Biochemist: The target is polynucleotide kinase from Acidobacteriota: MRVNLDNPSRPLVCVDLNGVLDAYTGWKDPDHWDPPRPGARAFLEALHAQGFDIVVFTTRHPAGVRRWLREHNFHDLVTAVTRRKPPAHVFIDDRAICFQGDFDQALKQVIGFKAHWEP

The starting nanobody, numbered sequentially along its chain, is: EVQLVESGGGQVETGGSLRLSCQASGSLDDFWNVAWFRQRPGKEREFVATIDLEDDDRTYGSSVKGRFTISRDNAKSTVYLQMNSLKPEDTAVYYCYALSATGPSWGQGTQVTVSS

The predicted pose of the binder on its target:
């Protein structure tokens, strides 16, 4: 890839760690880290191939997340780890509602919400 | 729009040192992360080093750890990459990257060439 001052930035996809990139089973303690979810690296590679840059958007301490990414060979696919929400093309988060412009629908989704990893 | 300008690239012999600079058009206080990436000939862009400007945490790519050091000077709105014990495999275009509330910014790149 060539970078120059006149080219637009690649669009950004923000991806959560817990429940998306890892095989998260719920919070345990600050020192517990789950293994990668099968297919996570292939997914990030596919995003990169489609012209997206990737940022990990997380509530965990970024240093620990960077260590996890390095230990599992994801660090080459991620341009940053942040606890701040940047402007992005889209967010991938296991605990999110895709808002469709209808507050009554969104309320029902919140009340009935269950993450994919919850029993 | 934030602008990032890299400088300090050039040609150096194996074992030599260079210091790259990435100067931002605004205050470093506006950034959350600054990083260096590089693209070696025929290779995809690879991570080199990052500094979290909120807590000063620093992380390095495995191929450069122990040889490269990322640092900052807030007064000059500049982030540095000190590159020591340079090898021919360090030959690449080096890019500065920053993330802030306005999104990602990339510099234009600076060429580093390490001769045998």
């Amino acid at each position: 890839m060539r970078v120059n001052l006149d080219n637009p930035s690649r669009p950004l996809v923000c991806v959560d760690l817990n429940g998306v990139l890892d095989a998260y089973t719920g919070w345990k303690d600050p020192d517990h880290w789950d293994p990668p979810r099968p297919g996570a690296r292939a997914f990030l590679e596919a995003l990169h191939a489609q012209g997206f840059d990737i940022v990990v958007f997380t509530t965990r301490h970024p240093a620990g997340v960077r260590r996890w990414l390095r230990e599992h060979n994801f660090h080459d696919l991620v341009t940053a780890v942040t606890r701040r929400k940047p402007p992005a093309h889209v967010f991938i988060d296991d605990r999110a509602i895709c808002f469709q412009g209808d507050f009554d629908q969104a309320l029902k989704q919140v009340i009935g919400f269950k993450a994919h990893w919850e029993p | 729009e934030v602008q990032l300008v890299e400088s300090g690239g050039g040609q150096v012999e194996t074992g030599g040192s260079l210091r790259l600079s990435c100067q931002a058009s605004g205050s470093l206080d506006d950034f959350w992360n600054v990083a260096w990436f590089r693209q070696r000939p025929g290779k995809e862009r690879e991570f080199v080093a990052t500094i979290d400007l909120e807590d000063d945490d620093r992380t390095y790519g495995s191929s450069v750890k122990g040889r490269f050091t990322i640092s900052r000077d807030n007064a000059k709105s500049t982030v540095y990459l000190q590159m020591n014990s340079l090898k021919p495999e360090d030959t690449a275009v080096y890019y500065c990257y920053a993330l802030s509330a306005t999104g990602p910014s990339w510099g234009q790149g600076t060429q580093v060439t390490v001769s045998s």

Structural biologist: Every structure and outcome here comes from computed predictions, not measurement.

Biochemist: In the first round, do serine in place of the binder's Thr59 and asparagine in place of its Tyr97 improve recognition?

Structural biologist: No, predicted recognition is about the same, so the starting design remains the parent. Asparagine gives up tyrosine's hydrogen bond and packing with target Thr79, which suggests these are dispensable. Serine, like threonine, only grazes target Arg66 and Arg70.

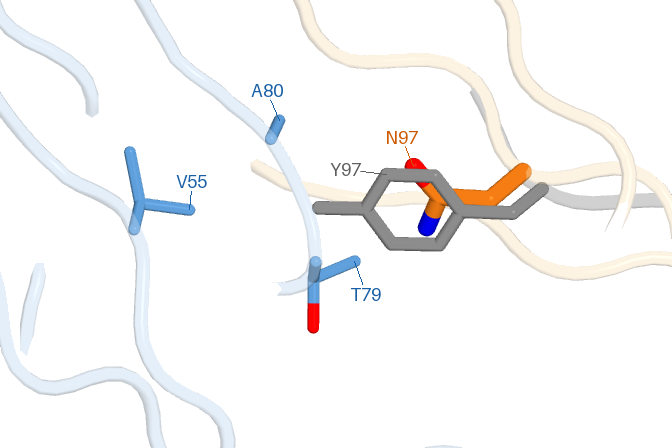
Asparagine in place of Tyr97 near target Val55, Thr79 and Ala80, with the old side chain gray, the new orange and the target blue. Throughout, dashed lines are the polar contacts of just the one model drawn; the text counts only contacts that most of the models share.

Biochemist: What affinity change is expected with arginine in place of both Glu54 and Gly103?

Structural biologist: A large predicted decrease. Glu54 in CDR2 forms a salt bridge with target Arg84, while Gly103 in CDR3 brushes target Pro87. The variant cannot be placed reliably. Repulsion from Arg84 is plausible, but either swap could contribute.

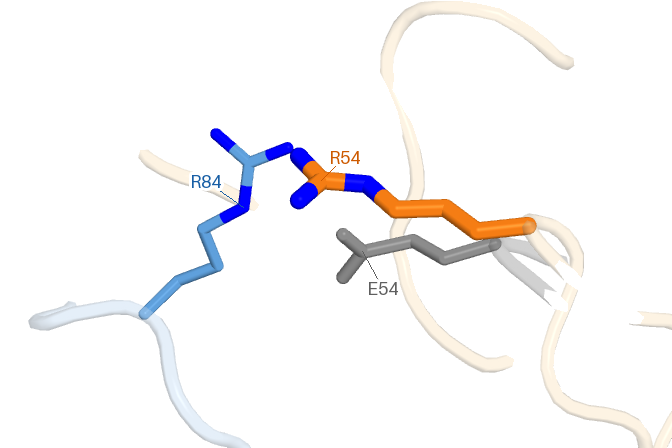
Arginine in place of Glu54, overlaid on the parent's pose beside target Arg84.

Biochemist: Do glutamate in place of Asp57 and arginine in place of Thr102 make a stronger binder?

Structural biologist: No, a predicted equivalent, so neither is kept. Position 57 still rests against target Ala63 but loses its salt bridge to target Arg66. Position 102 stays at the fringe, by target Pro87.

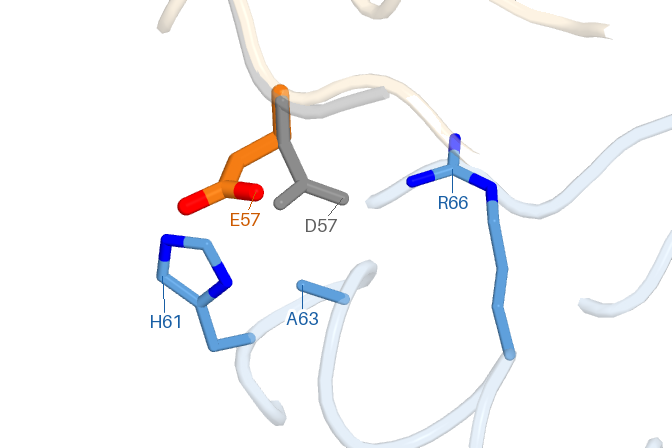
Glutamate in place of Asp57, with target His61, Ala63 and Arg66.

Biochemist: Are lysine in place of Asn33 and isoleucine in place of Ser100 tolerated?

Structural biologist: No, much of the predicted affinity is lost. In the parent, Asn33 in CDR1 skims target Arg66, and Ser100 skims target Pro86 and Pro87. No dependable pose emerges. Lysine's charge may be unwelcome near that arginine, or isoleucine may crowd the prolines.

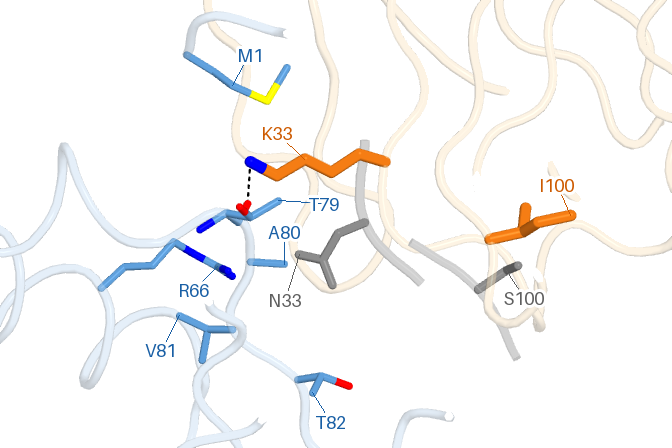
Lysine in place of Asn33 and isoleucine in place of Ser100, with target Arg66 and Thr79 through Thr82.

Biochemist: With methionine in place of Trp32 and serine in place of Thr59, would the binder hold on more firmly?

Structural biologist: No, less firmly in the prediction, and its placement is uncertain. Trp32 lies against target Arg84, Lys85 and Pro86. Since Ser59 appears in an earlier neutral pair, I suspect that flexible methionine cannot replace the broad ring.

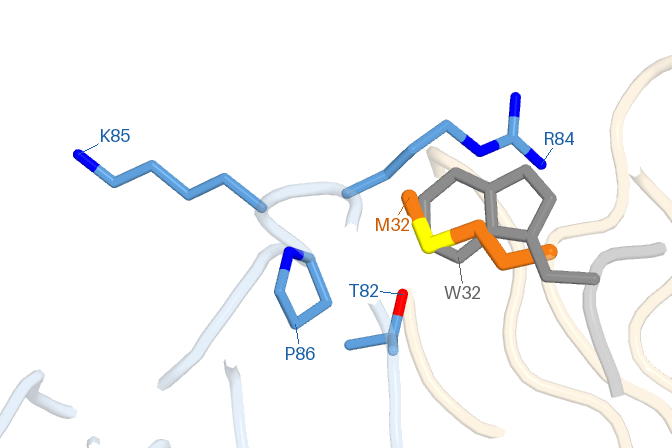
Methionine in place of Trp32, with target Arg84, Lys85 and Pro86.

Biochemist: Is it an upgrade to put glutamate in place of Thr59, glycine in place of Thr102 and leucine in place of Pro104?

Structural biologist: No, a predicted downgrade. The original residues make only glancing contact, with target Arg66 and Arg70, Pro87, and Leu12 respectively. The variant has no trustworthy pose, and the contacts don't explain the loss.

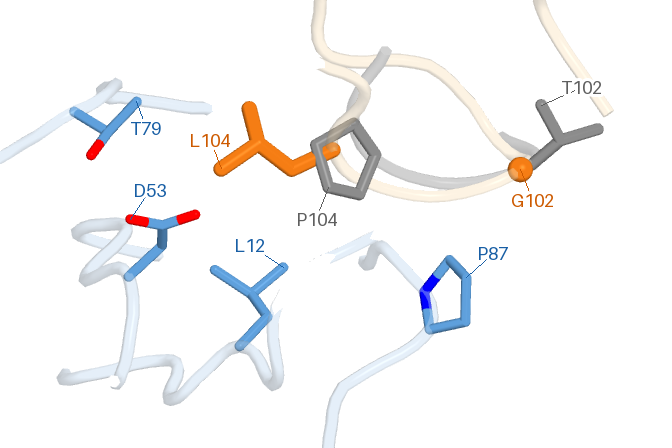
Leucine in place of Pro104 and glycine in place of Thr102, with target Leu12, Asp53, Thr79 and Pro87.

Biochemist: Do valine in place of Thr59 and arginine in place of Tyr97 improve recognition?

Structural biologist: No, predicted recognition worsens sharply. Thr59 is peripheral, whereas Tyr97 hydrogen-bonds to target Thr79. The new contacts are unclear, but a long, positive side chain may suit this arginine-rich face poorly.

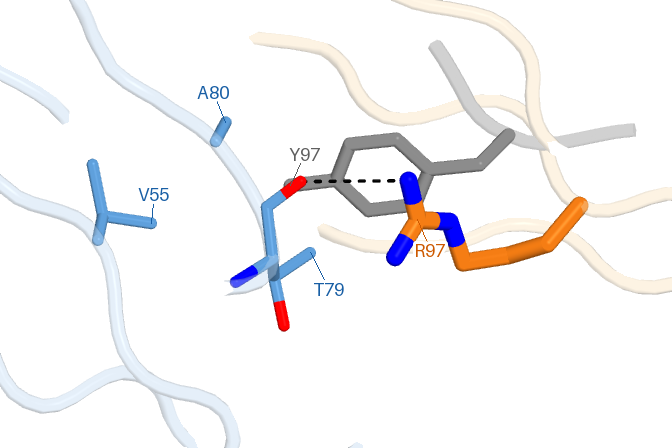
Arginine in place of Tyr97, with target Val55, Thr79 and Ala80.

Biochemist: How should affinity change with valine in place of Thr50 and serine in place of Tyr97?

Structural biologist: It is predicted to fall steeply, with no settled pose. Thr50 sits against target Arg66, and valine removes a hydroxyl beside that charge. Serine might also leave a gap at target Thr79. The two effects can't be separated.

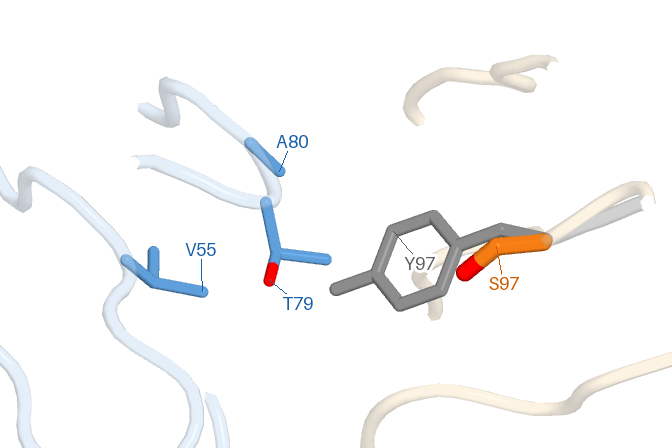
Serine in place of Tyr97, with target Val55, Thr79 and Ala80.

Biochemist: Is the binder stronger with phenylalanine in place of Asn33, aspartate in place of Thr59 and glutamine in place of Thr102?

Structural biologist: No, it is predicted to be weaker. The parent's residues only brush the target, at Arg66, Arg70 and Pro87. A ring at 33 might be too bulky, but without a reliable pose that is conjecture.

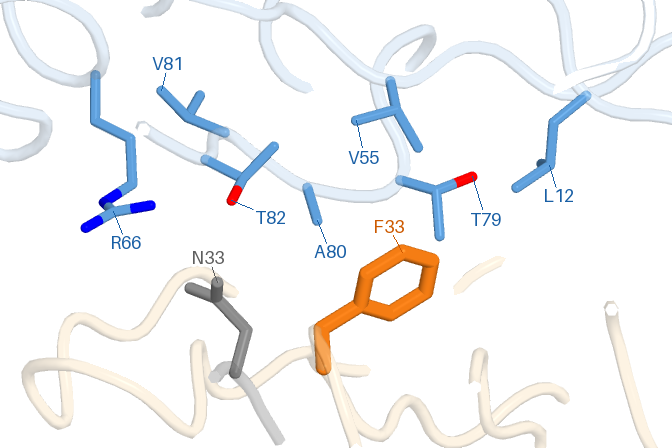
Phenylalanine in place of Asn33, with target Val55, Arg66 and Thr79 through Thr82.

Biochemist: Can the binder tolerate glutamine in place of Glu54 and valine in place of Thr102?

Structural biologist: No, computed affinity drops and the pose becomes doubtful. Glutamine has roughly glutamate's shape but lacks the charge for a salt bridge with target Arg84. That probably matters more than Thr102's faint contact with target Pro87.

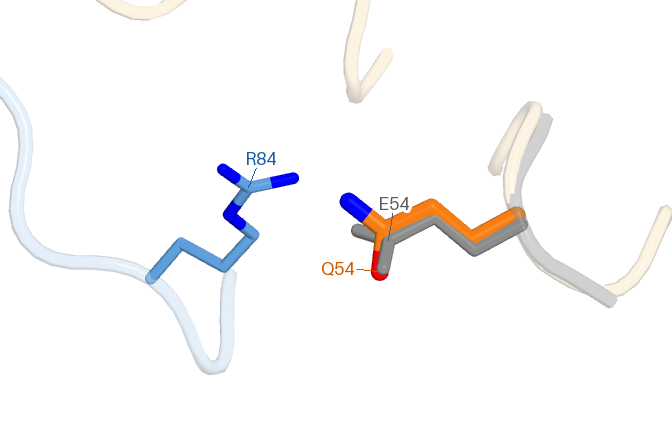
Glutamine in place of Glu54, with target Arg84.

Biochemist: Would phenylalanine in place of Asp55 and glutamate in place of Thr59 give a firmer hold?

Structural biologist: Yes, the modelled hold is firmer, and this becomes the parent. Position 55 trades a hydrogen bond to target His61 for packing across target His61, Pro62 and Arg83, whose rings and long side chain offer surface for an aromatic group. Glu59 reaches farther than threonine, lying along target Arg66 and forming a salt bridge with target Arg70. Both may help, although Glu59 also appears in an earlier losing trio.

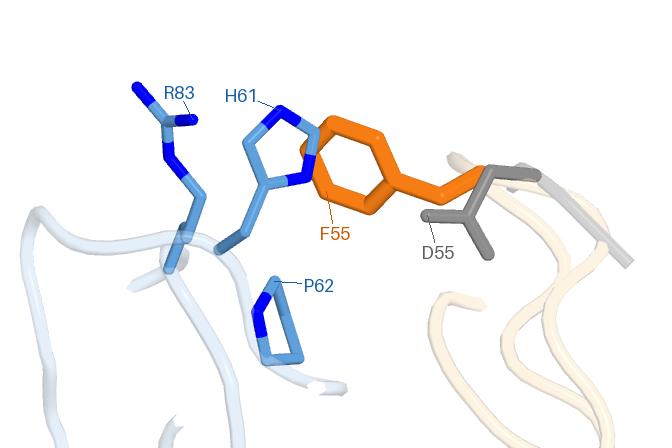
Phenylalanine in place of Asp55, with target His61, Pro62 and Arg83.

Biochemist: Are lysine in place of Asn33 and tyrosine in place of Phe55 an upgrade?

Structural biologist: No, a large predicted downgrade, with no clear placement. Asn33 lightly touches target Arg66 and Ala80, and tyrosine adds a hydroxyl to the ring beside target His61, Pro62 and Arg83. Lys33 now features in two large losses, making it the likelier cause.

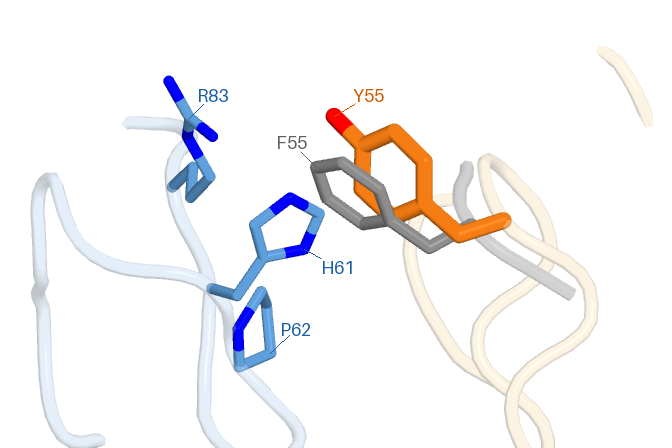
Tyrosine in place of Phe55, overlaid on the parent's pose beside target His61, Pro62 and Arg83.

Biochemist: Does recognition improve with glutamate in place of Asp52 and isoleucine in place of Leu99?

Structural biologist: No, it is predicted to be far worse. Asp52 forms a salt bridge with target Arg66, and Leu99 nestles against target Val55 and Thr82. The variant's contacts are unresolved. Since charge and hydrophobicity are preserved, length or branching probably matters at one or both sites.

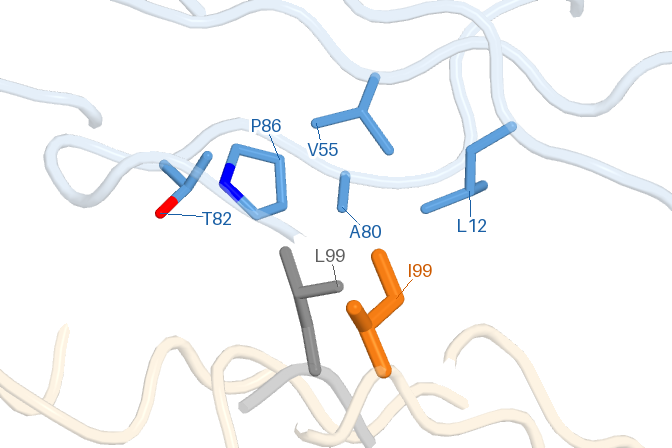
Isoleucine in place of Leu99, with target Val55, Ala80 and Thr82.

Biochemist: What happens to expected affinity with aspartate in place of Thr50 and asparagine in place of Tyr97?

Structural biologist: Expected affinity increases, and both swaps carry forward. Asp50 keeps the packing against target Arg66 and adds a salt bridge. Asn97 still contacts target Thr79, but loses tyrosine's hydrogen bond there and its packing with target Ala80. The binder's framework Phe47 also gains contact with target Arg66 and His75, and a backbone hydrogen bond to target Asp76. The new charge pair is a plausible contributor, though it isn't isolated.

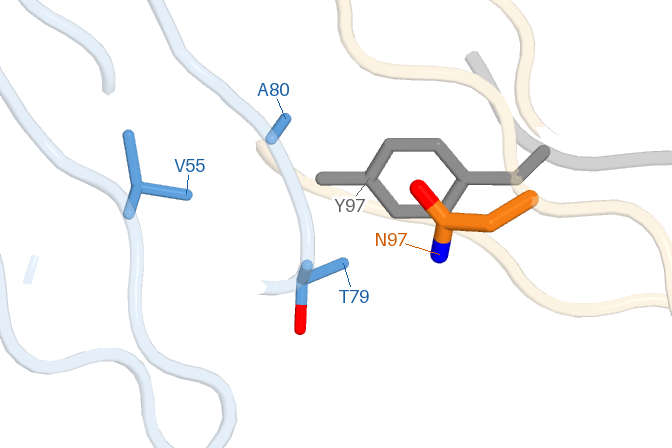
Asparagine in place of Tyr97, with target Val55, Thr79 and Ala80.

Biochemist: Do aspartate in place of Glu54 and tyrosine in place of Phe55 make a stronger binder than this parent?

Structural biologist: Yes, stronger by prediction, giving a new parent. The shorter acid retains the salt bridge to target Arg84. Tyr55 stays against target His61 and Pro62, and exchanges packing with target Arg83 for a hydrogen bond. Target Arg66 also gains a hydrogen bond from binder Asn33 and a salt bridge from binder Asp52. Tyrosine is evidently acceptable here, which adds to the suspicion of Lys33.

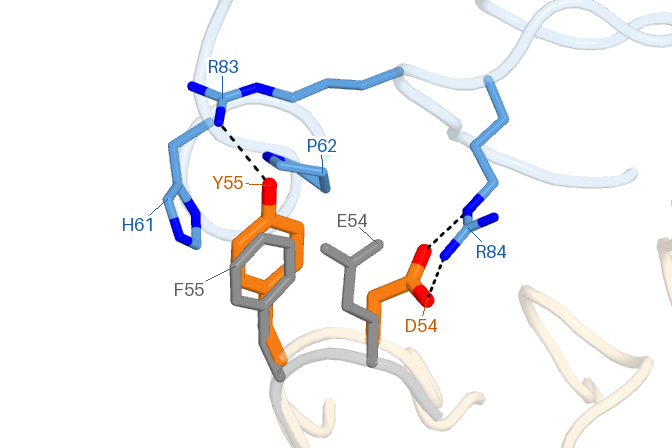
Tyrosine in place of Phe55 and aspartate in place of Glu54, with target His61, Pro62, Arg83 and Arg84.

Biochemist: Are glycine in place of Ala35, serine in place of Asp57 and histidine in place of Leu99 tolerated?

Structural biologist: No, modelled affinity falls greatly, leaving no convincing pose. Ala35 grazes target Thr79, Asp57 meets target Ala63, and Leu99 fits against target Val55, Ala80 and Thr82. Polar histidine may suit that largely nonpolar patch badly. Both replacements of Leu99 accompany large losses, though neither comes alone.

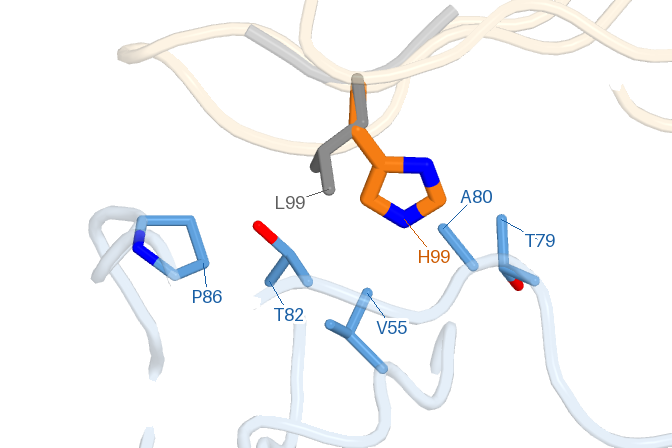
Histidine in place of Leu99, overlaid on the parent's pose beside target Val55, Ala80 and Thr82.

Biochemist: Are phenylalanine in place of both Leu53 and Tyr55, and leucine in place of Pro104, an upgrade?

Structural biologist: Yes, a predicted upgrade, and all are kept. Leu104 retains proline's contacts with target Leu12 and Asp53 and also reaches target Thr79. Phe55 returns to packing against target Arg83, while binder position 53 has no steady contact before or after. Elsewhere, binder Phe47, Asp52 and Asp57 gain contacts with target Arg66, Pro62 and His61 respectively, while binder Asn33 loses its hydrogen bond. Broader packing may explain the gain, but Leu104 also belongs to an earlier losing trio, so context may matter.

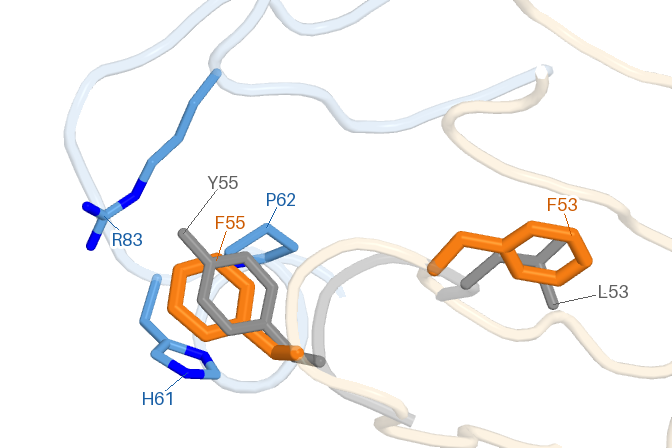
Phenylalanine in place of both Tyr55 and Leu53, with target His61, Pro62 and Arg83.

Biochemist: Which design is best overall?

Structural biologist: This latest parent, predicted to bind far better than the start and with a confidently modelled interface: EVQLVESGGGQVETGGSLRLSCQASGSLDDFWNVAWFRQRPGKEREFVADIDFDFDDREYGSSVKGRFTISRDNAKSTVYLQMNSLKPEDTAVYYCNALSATGLSWGQGTQVTVSS

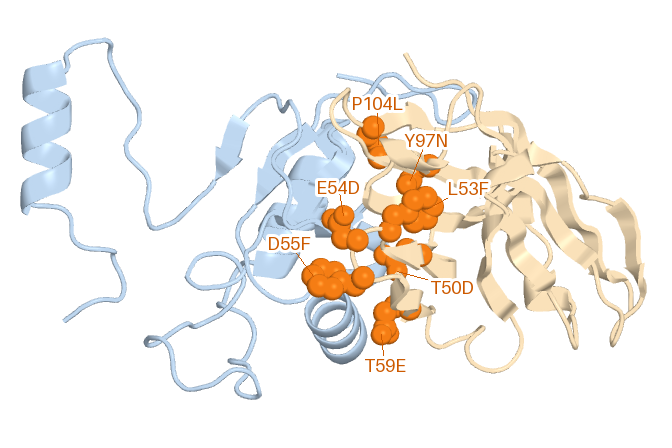
The whole final complex, with the target pale blue, the binder pale orange and side chains that differ from the start as orange spheres.

Biochemist: So what does this target want from a binder?

Structural biologist: The predictions favor an acidic CDR2 facing the target's arginines: binder Asp50 with Arg66, either acid at 54 with Arg84, and Glu59 with Arg67 and Arg70. They also favor an aromatic ring at binder position 55 against target His61, Pro62 and Arg83, and tryptophan at 32 against target Arg84 through Pro86. In CDR3, they favor leucine at 99 by target Ala80 and Thr82, and accommodate another at 104 by target Leu12. The framework contributes too, with binder Arg45 and Trp106 engaging target Asp53 and Thr79, and binder Phe47 meeting target His75 and Asp76.

They argue against positive charge at binder positions 33, 54 and 97, neutralizing 54, and replacing Trp32 or Leu99. Even conservative changes at 52 and 99 fare badly together. Because every swap comes with others, each of these preferences is an inference.